# Shaping a minibinder for a Halobacteriales ester cyclase

The target was an ester cyclase from Halobacteriales, or possibly one domain of it.

Target sequence: MVTTTRENKDVVRHYIEDAWNEAALDLVEDLIAAEAPHHDPTLSDRPDGPAGRKQSIQVYHTACPDVHISIEEMVAEDDLVAVRWTGRGTHEGELMGIEPTGTEIEITGMSINRMNEGQIAETWEVYDTHGMLQQIGVLPKQPTG

Starting binder sequence: SHQKEILEKLAKKNPKIFVFIMEIMLEHGEIDEIFTEEDIDRILEKLKGNPEAYEKFKKIVKKWREKKAAQ

Predicted starting complex, target first:
Amino acid sequence: MVTTTRENKDVVRHYIEDAWNEAALDLVEDLIAAEAPHHDPTLSDRPDGPAGRKQSIQVYHTACPDVHISIEEMVAEDDLVAVRWTGRGTHEGELMGIEPTGTEIEITGMSINRMNEGQIAETWEVYDTHGMLQQIGVLPKQPTG
Amino acid sequence: SHQKEILEKLAKKNPKIFVFIMEIMLEHGEIDEIFTEEDIDRILEKLKGNPEAYEKFKKIVKKWREKKAAQ
């Protein structure tokens, strides 16, 4: 049975707001298809499917216990759901091997999610890893202007 | 610099992540802002214990030096 674009958007919203933001790892098993690839620009050495998504959630929640992804826009057509999001958190735990700096992080990003039978079957993600490293002071900040 | 110290510690602690960050720095032309040739040679010695990271870092260093020579 083919899910509607409304149903697909509801699944992606549920994943972000309830599984990801709340670190509800058991819910990931319900919402992410087995073997679902996640094309993440930073965390590329993870298994496909729910196991890799759980590892990602754990990494960012460990690094930023107050992390929160806000959905700015969400559009769907056919089996695709695109999200423009903003992630915020405070660098209070180890992030990519970097000791906590106490800095506030704000990153924007976008994803495209391919849906299959009410689950996320594949995700393409882009977000500003270089900017994140600049914000926590590991890389040089570019001059504004 | 503080950034240099953080990244040199990372080279030992997590060589894969260090190499990933160095690739980002190469892309953005930032290696010269943080590291000297002496620093790079020291890091190469630290990475010899991890062959995969060592070989990847050698490629980054080669590209970095080629970019410098072309300028």

All structures and binding outcomes here were computed, and none was measured.

## The binder's first two helices and the loop between them

Trial 1 made two changes to the starting binder, Ile6Met and Ile21His, and came out far behind in the prediction. Ile21 had rested against the target's Leu133, while Ile6 only grazed the target's Ile98 and Val138. The variant could not be placed reliably on the target, so its contacts were unknown. A polar histidine may have suited the nonpolar surface around Leu133 poorly, but the changes were not tested separately. The starting design remained the current lead.

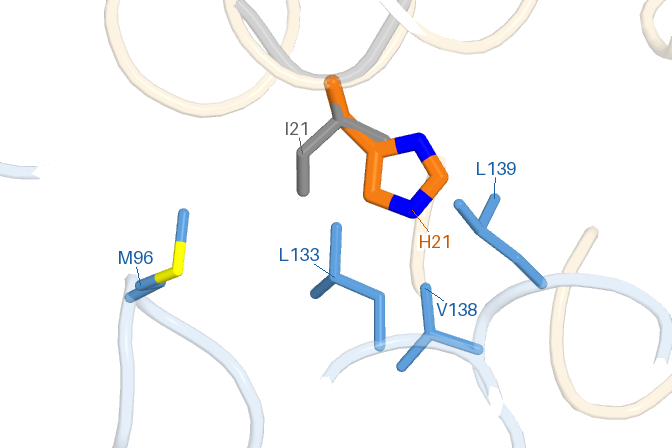
Ile21His laid onto the earlier design's pose, with the old side chain gray, the new one orange, and target residues Met96, Leu133, Val138 and Leu139 blue. Each close-up shows one of several predicted models, with close polar atoms joined by dashes; the text counts only contacts that most of the models share.

Gln3Asn, in trial 2, ranked about level with the current lead and was not kept. In helix 1, Gln3 had hydrogen-bonded to the target backbone at Gly137 and Leu139 and leaned on Val138. Asparagine carries the same amide on a shorter side chain, and it bonded to the backbone at Gly137 and Val138. The binder's Glu30 also lost contact with the target's Pro140. Either amide seemed able to serve this target loop.

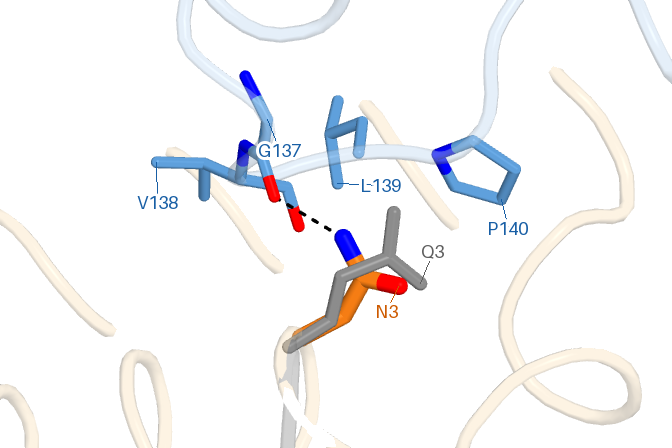
Gln3Asn beside the target's Gly137, Val138, Leu139 and Pro140.

Trial 3 introduced Asn14Ser and gave a large predicted loss, so the change was dropped. Asn14 lay in the binder loop between helices 1 and 2 and had no lasting contact with the target, yet the variant had no dependable bound arrangement. The contacts did not explain this. Asparagine often supports tight turns, so it may have helped position the two helices.

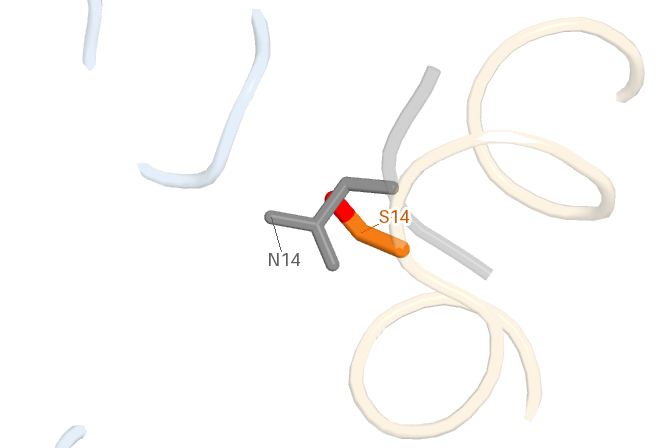
Asn14Ser, with no target residue near enough to be drawn.

## Along the target's loops

In trial 4, His28Gln and Glu33Met together ranked worse and were set aside. Gln28 in helix 2 still lay against the target's His130, and Met33 in helix 3 still met the target's Pro140, just as the original residues had. The binder's Glu30 even gained a hydrogen bond to the target's Gln142. These contacts offered no clear reason for the loss.

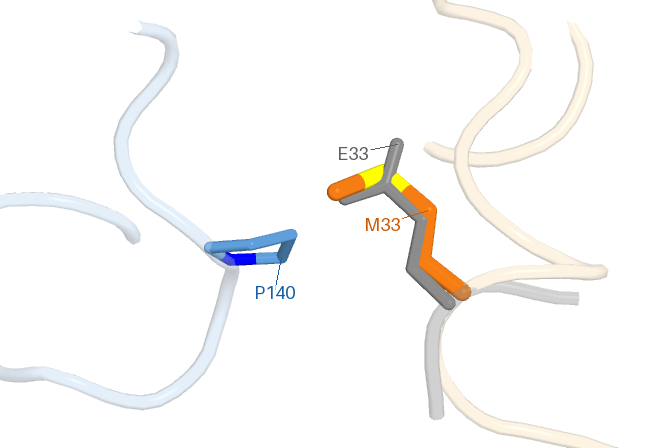
Glu33Met next to the target's Pro140.

Trial 5 paired Ile6Val with Ile17Asn and was predicted to improve binding, making this design the current lead. Val6, like the isoleucine before it, only brushed the target's Ile98 and Val138. In helix 2, Asn17 kept the old contact with the target's Met96 and added a hydrogen bond to its backbone. The binder's Lys13 also settled against the target's Gly97, and its Ile21 against Met96. An amide can pair with exposed loop backbone as isoleucine cannot, which may have helped, although neither change was isolated.

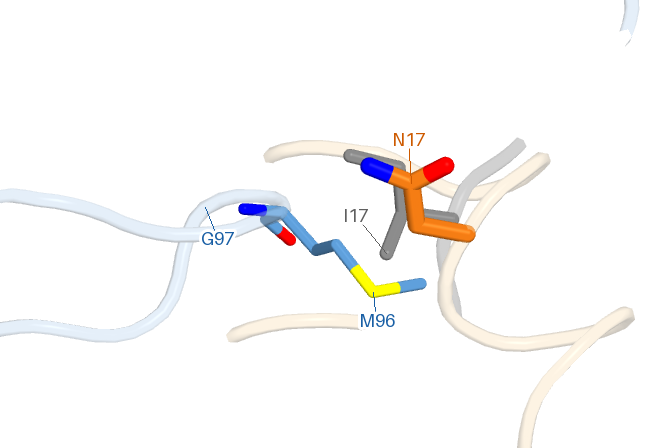
Ile17Asn beside the target's Met96 and Gly97.

Lys9Arg and Lys16Met, in trial 6, ranked far worse and were discarded. The binder's Lys9 had formed a salt bridge with the target's Glu99, and its Lys16 another with the target's Asp45. Neither replacement held a persistent contact. Methionine has no charge to offer an aspartate, and arginine did not reproduce the lysine's bridge despite keeping its charge. Losing these pairings probably mattered, though their shares could not be separated.

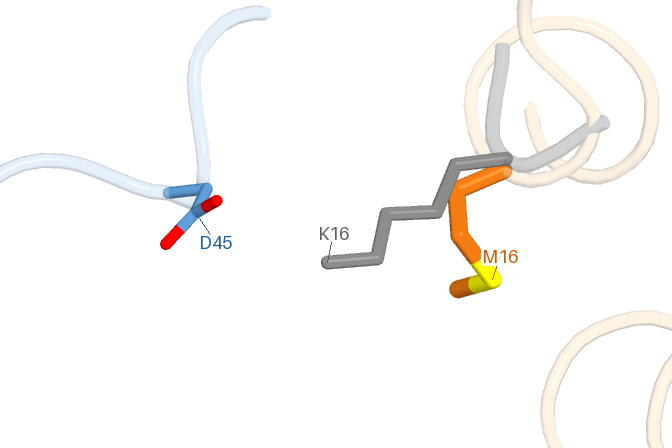
Lys16Met near the target's Asp45.

Trial 7 combined Gln3Asn with Ala11Leu and came out ahead in the prediction, so both changes were carried forward. Asn3 bonded to the target backbone at Gly137 and Val138, rather than Gly137 and Leu139, and stayed against Val138. Position 11 in helix 1 had no regular target contact before or after. Elsewhere, the binder's Leu10 reached the target's Ile98 and its Ile21 reached Val138, while its Glu33 left Pro140. Since Gln3Asn alone had been neutral in an earlier design, Leu11 may have helped indirectly, perhaps by adjusting helix packing, but it was never tried alone.

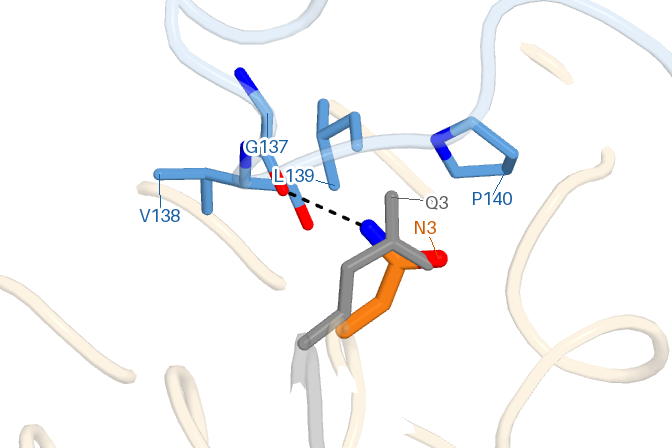
Gln3Asn with the target loop from Gly137 to Pro140.

## The target's His130 and the surface around it

Trial 8 changed one helix 3 residue, Glu30Leu, and was predicted to impair binding greatly. Glu30 had lain against the target's His130 and hydrogen-bonded to it. Leucine cannot form that bond, and it sat against the target's Leu139 and Pro140 instead. The binder's Ile21 also lost touch with the target's Met96. The new nonpolar contacts apparently did not make up for leaving His130, and the current lead kept its glutamate.

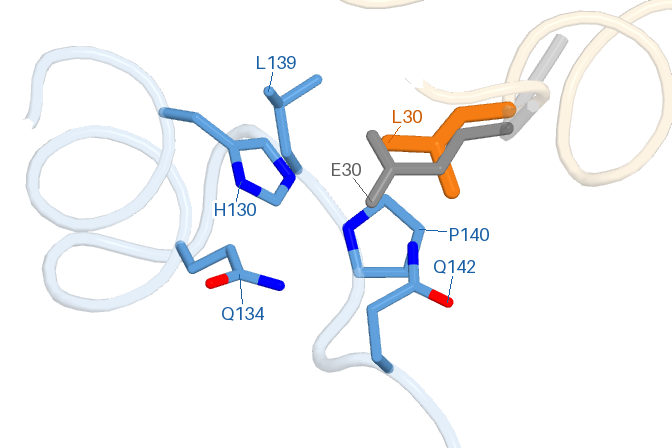
Glu30Leu among the target's His130, Gln134, Leu139, Pro140 and Gln142.

Phe20Ile brought a predicted loss in trial 9 and was not adopted. From helix 2, the phenylalanine ring had spanned the target's Thr42, Met96 and Thr129. Isoleucine only skimmed Thr42 and Met96, and the binder's Ile21 lost its contact with the target's Val138. Being hydrophobic was apparently not enough here, as the site seemed to need the ring's reach and breadth.

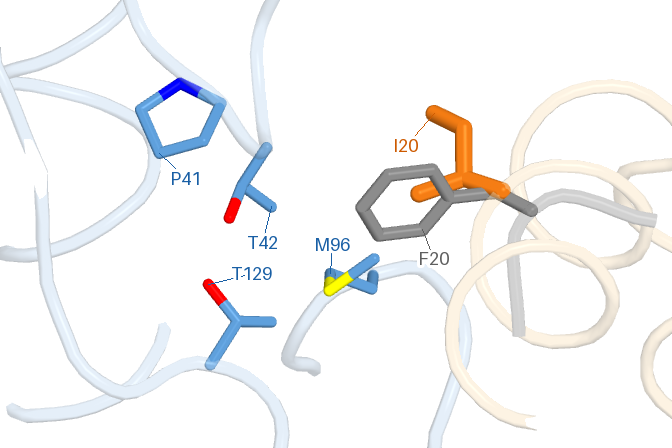
Phe20Ile facing the target's Pro41, Thr42, Met96 and Thr129.

With Asn3Pro and Ile34Leu, trial 10 fell far behind the current lead in the prediction and was dropped. Pro3 touched the target's Val138 and Leu139 but lacked the asparagine's hydrogen bonds to the target backbone. Leu34 in helix 3 met the target's Pro140 as Ile34 had. The binder's Glu33 regained Pro140, while its Leu10 lost the target's Ile98. The missing hydrogen bonds were a plausible cause, although an effect of Leu34 could not be excluded.

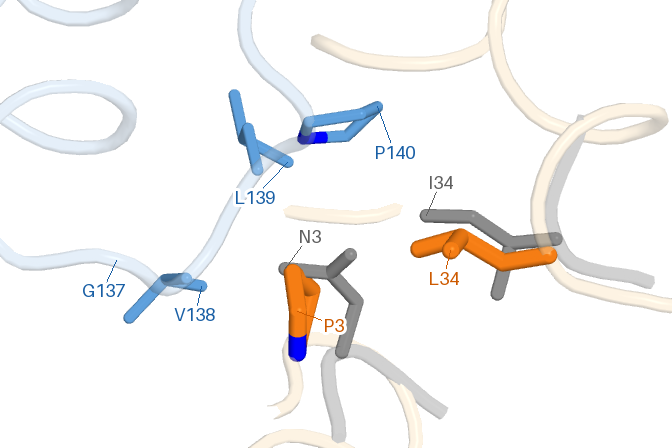
Asn3Pro and Ile34Leu around the target's Gly137, Val138, Leu139 and Pro140.

Trial 11 made the change Met25Ala in helix 2 and produced a large predicted gain, becoming the current lead. Met25 had pressed on the target's Leu139, which alanine scarcely reached. Helix 1, however, gained contacts: Asn3 now lay against the target's Leu139 and Pro140, and Val6 against its Val138. The long methionine may have kept this target loop from seating closely. A side chain that touches the target is not necessarily helping.

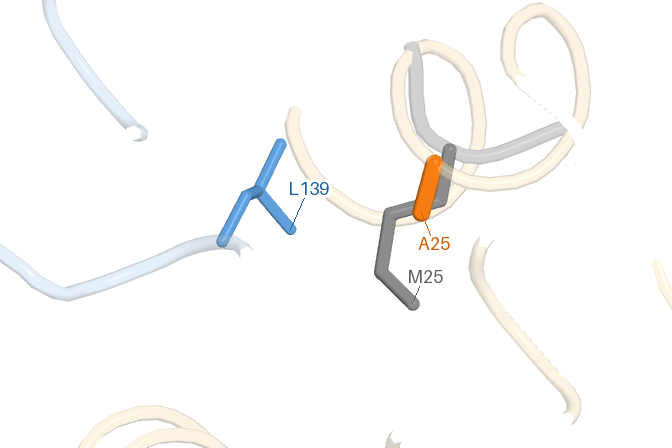
Met25Ala beside the target's Leu139.

Ile24Leu and Glu30Leu, tried together in trial 12, ranked worse and were not kept. Ile24 in helix 2 had contacted the target's Thr129, His130 and Leu139, whereas the differently branched leucine retained only Thr129. Leu30 again left His130 and lay on the target's Leu139 and Pro140, and the binder's Asn3 lost Leu139. Both changes withdrew contact from His130, which may have accounted for the result.

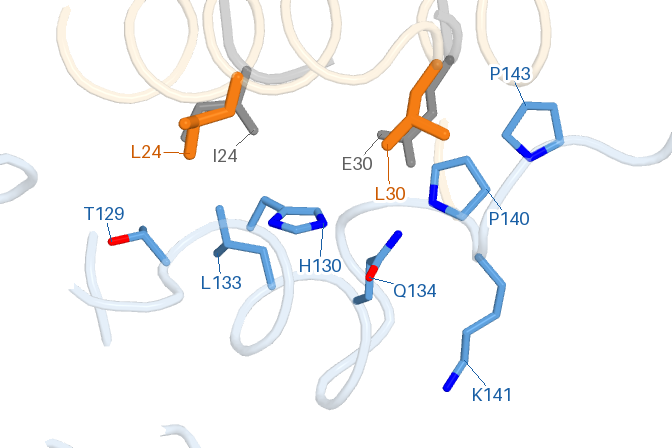
Glu30Leu and Ile24Leu near target residues including Thr129, His130, Leu133 and Pro140.

Trial 13 reversed a charge with Glu30Arg and was predicted to impair binding, leaving the current lead in place. Arginine kept a hydrogen bond to the target's His130 and contact with Pro140, and added bonds to the target backbone at Pro140 and Lys141. However, it no longer rested against His130, and the binder's Ile24 lost the target's Leu139. Glutamate's fit against the histidine, or its negative charge, seemed to matter more than extra hydrogen bonds.

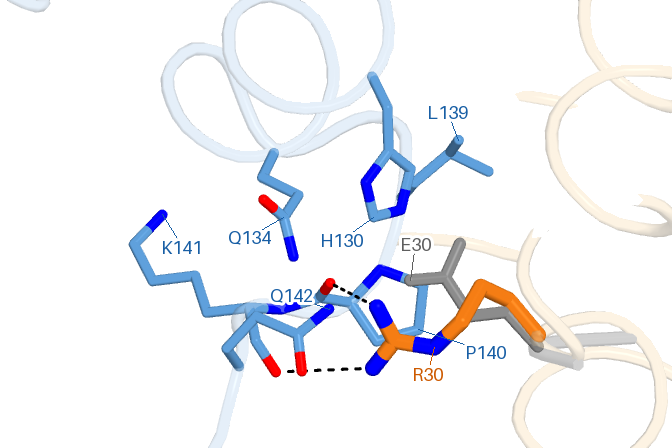
Glu30Arg with target residues including His130, Pro140 and Lys141.

## From the target's Met96 across to Pro140

Asn17Asp, in trial 14, left the prediction essentially unchanged and was not carried forward. Aspartate stayed against the target's Met96 but lost the hydrogen bond to its backbone. This suggested that the bond was dispensable, and argued against treating it as the whole explanation for trial 5.

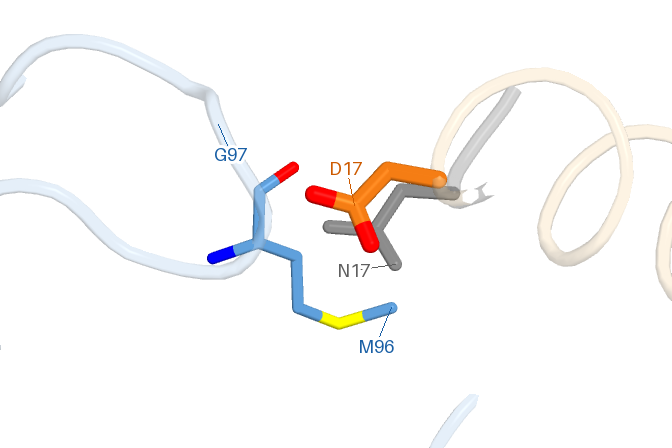
Asn17Asp next to the target's Met96 and Gly97.

Trial 15 introduced Leu7Asp and Phe20Asp, ranked far worse and was discarded. Leu7 in helix 1 had covered the target's Val138, and Phe20 its Thr42, Met96 and Thr129. No trustworthy placement emerged for the variant. Burying short, charged side chains without partners is costly, which probably contributed, though the loss could not be assigned to either change alone.

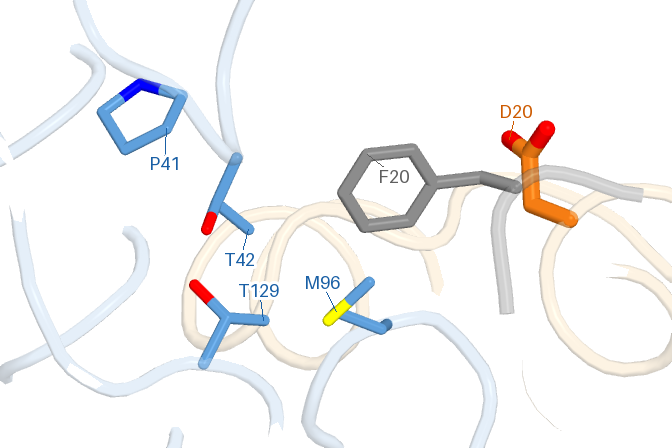
Phe20Asp laid onto the earlier design's pose, with the target's Pro41, Thr42, Met96 and Thr129.

His2Gln with Glu30Ile came out behind in the prediction in trial 16, and neither was kept. His2 in helix 1 had made only glancing contact with the target's Gly137, and glutamine made none that lasted. Ile30, like leucine, gave up the target's His130 and lay against Leu139 and Pro140, while the binder's Glu33 lost Pro140. This matched the other replacements of Glu30, although His2Gln may also have contributed.

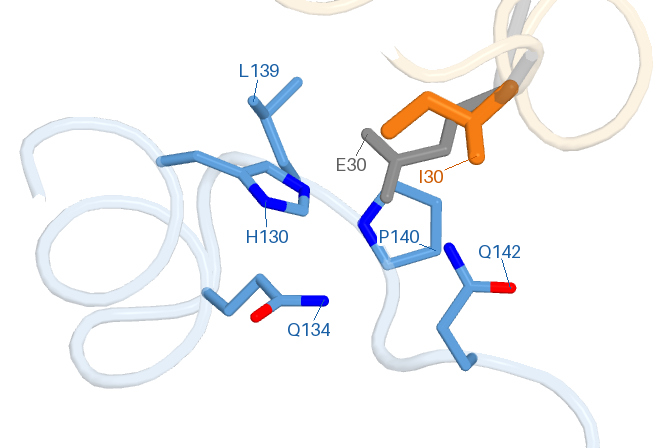
Glu30Ile among the target's His130, Gln134, Leu139, Pro140 and Gln142.

## The whole interface

The best design overall came from trial 11 and carried Gln3Asn, Ile6Val, Ala11Leu, Ile17Asn and Met25Ala. It ranked far better than the start, and its interface was predicted with confidence.

Final binder sequence: SHNKEVLEKLLKKNPKNFVFIMEIALEHGEIDEIFTEEDIDRILEKLKGNPEAYEKFKKIVKKWREKKAAQ

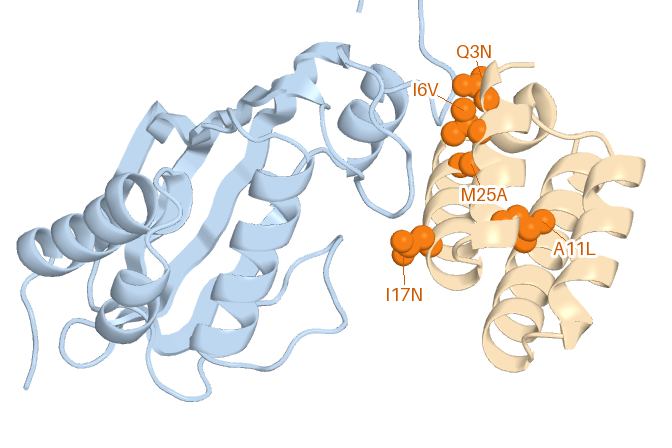
The final complex, with the target pale blue, the binder pale orange and side chains that differ from the start as orange spheres.

The predictions favored a hydrophobic center on the binder's helix 2: a broad aromatic ring at position 20 against the target's Thr42, Met96 and Thr129, and isoleucines at 21 and 24 near its Leu133, Leu139 and His130. The binder's Val6, Leu7 and Leu10 extended this surface over the target's Ile98 and Val138, while its Glu33 and Ile34 met Pro140. At binder position 25, small alanine was strongly preferred to methionine.

Around this center, the predictions favored an amide at binder position 3 to bond to the target backbone near Gly137, and a short polar residue at 17 beside the target's Met96. Glutamate was preferred at 30, where it both bonded to and rested on the target's His130. The binder's Lys13, never varied, formed salt bridges with the target's Glu94 and Glu99.

The single changes to avoid, by these predictions, were replacing Glu30 with leucine or arginine, shrinking Phe20 to isoleucine, and swapping Asn14 for serine, even though it lay away from the target. Paired changes also cautioned against polar or charged residues in the hydrophobic center, proline at position 3, and removing the lysines at 9 and 16.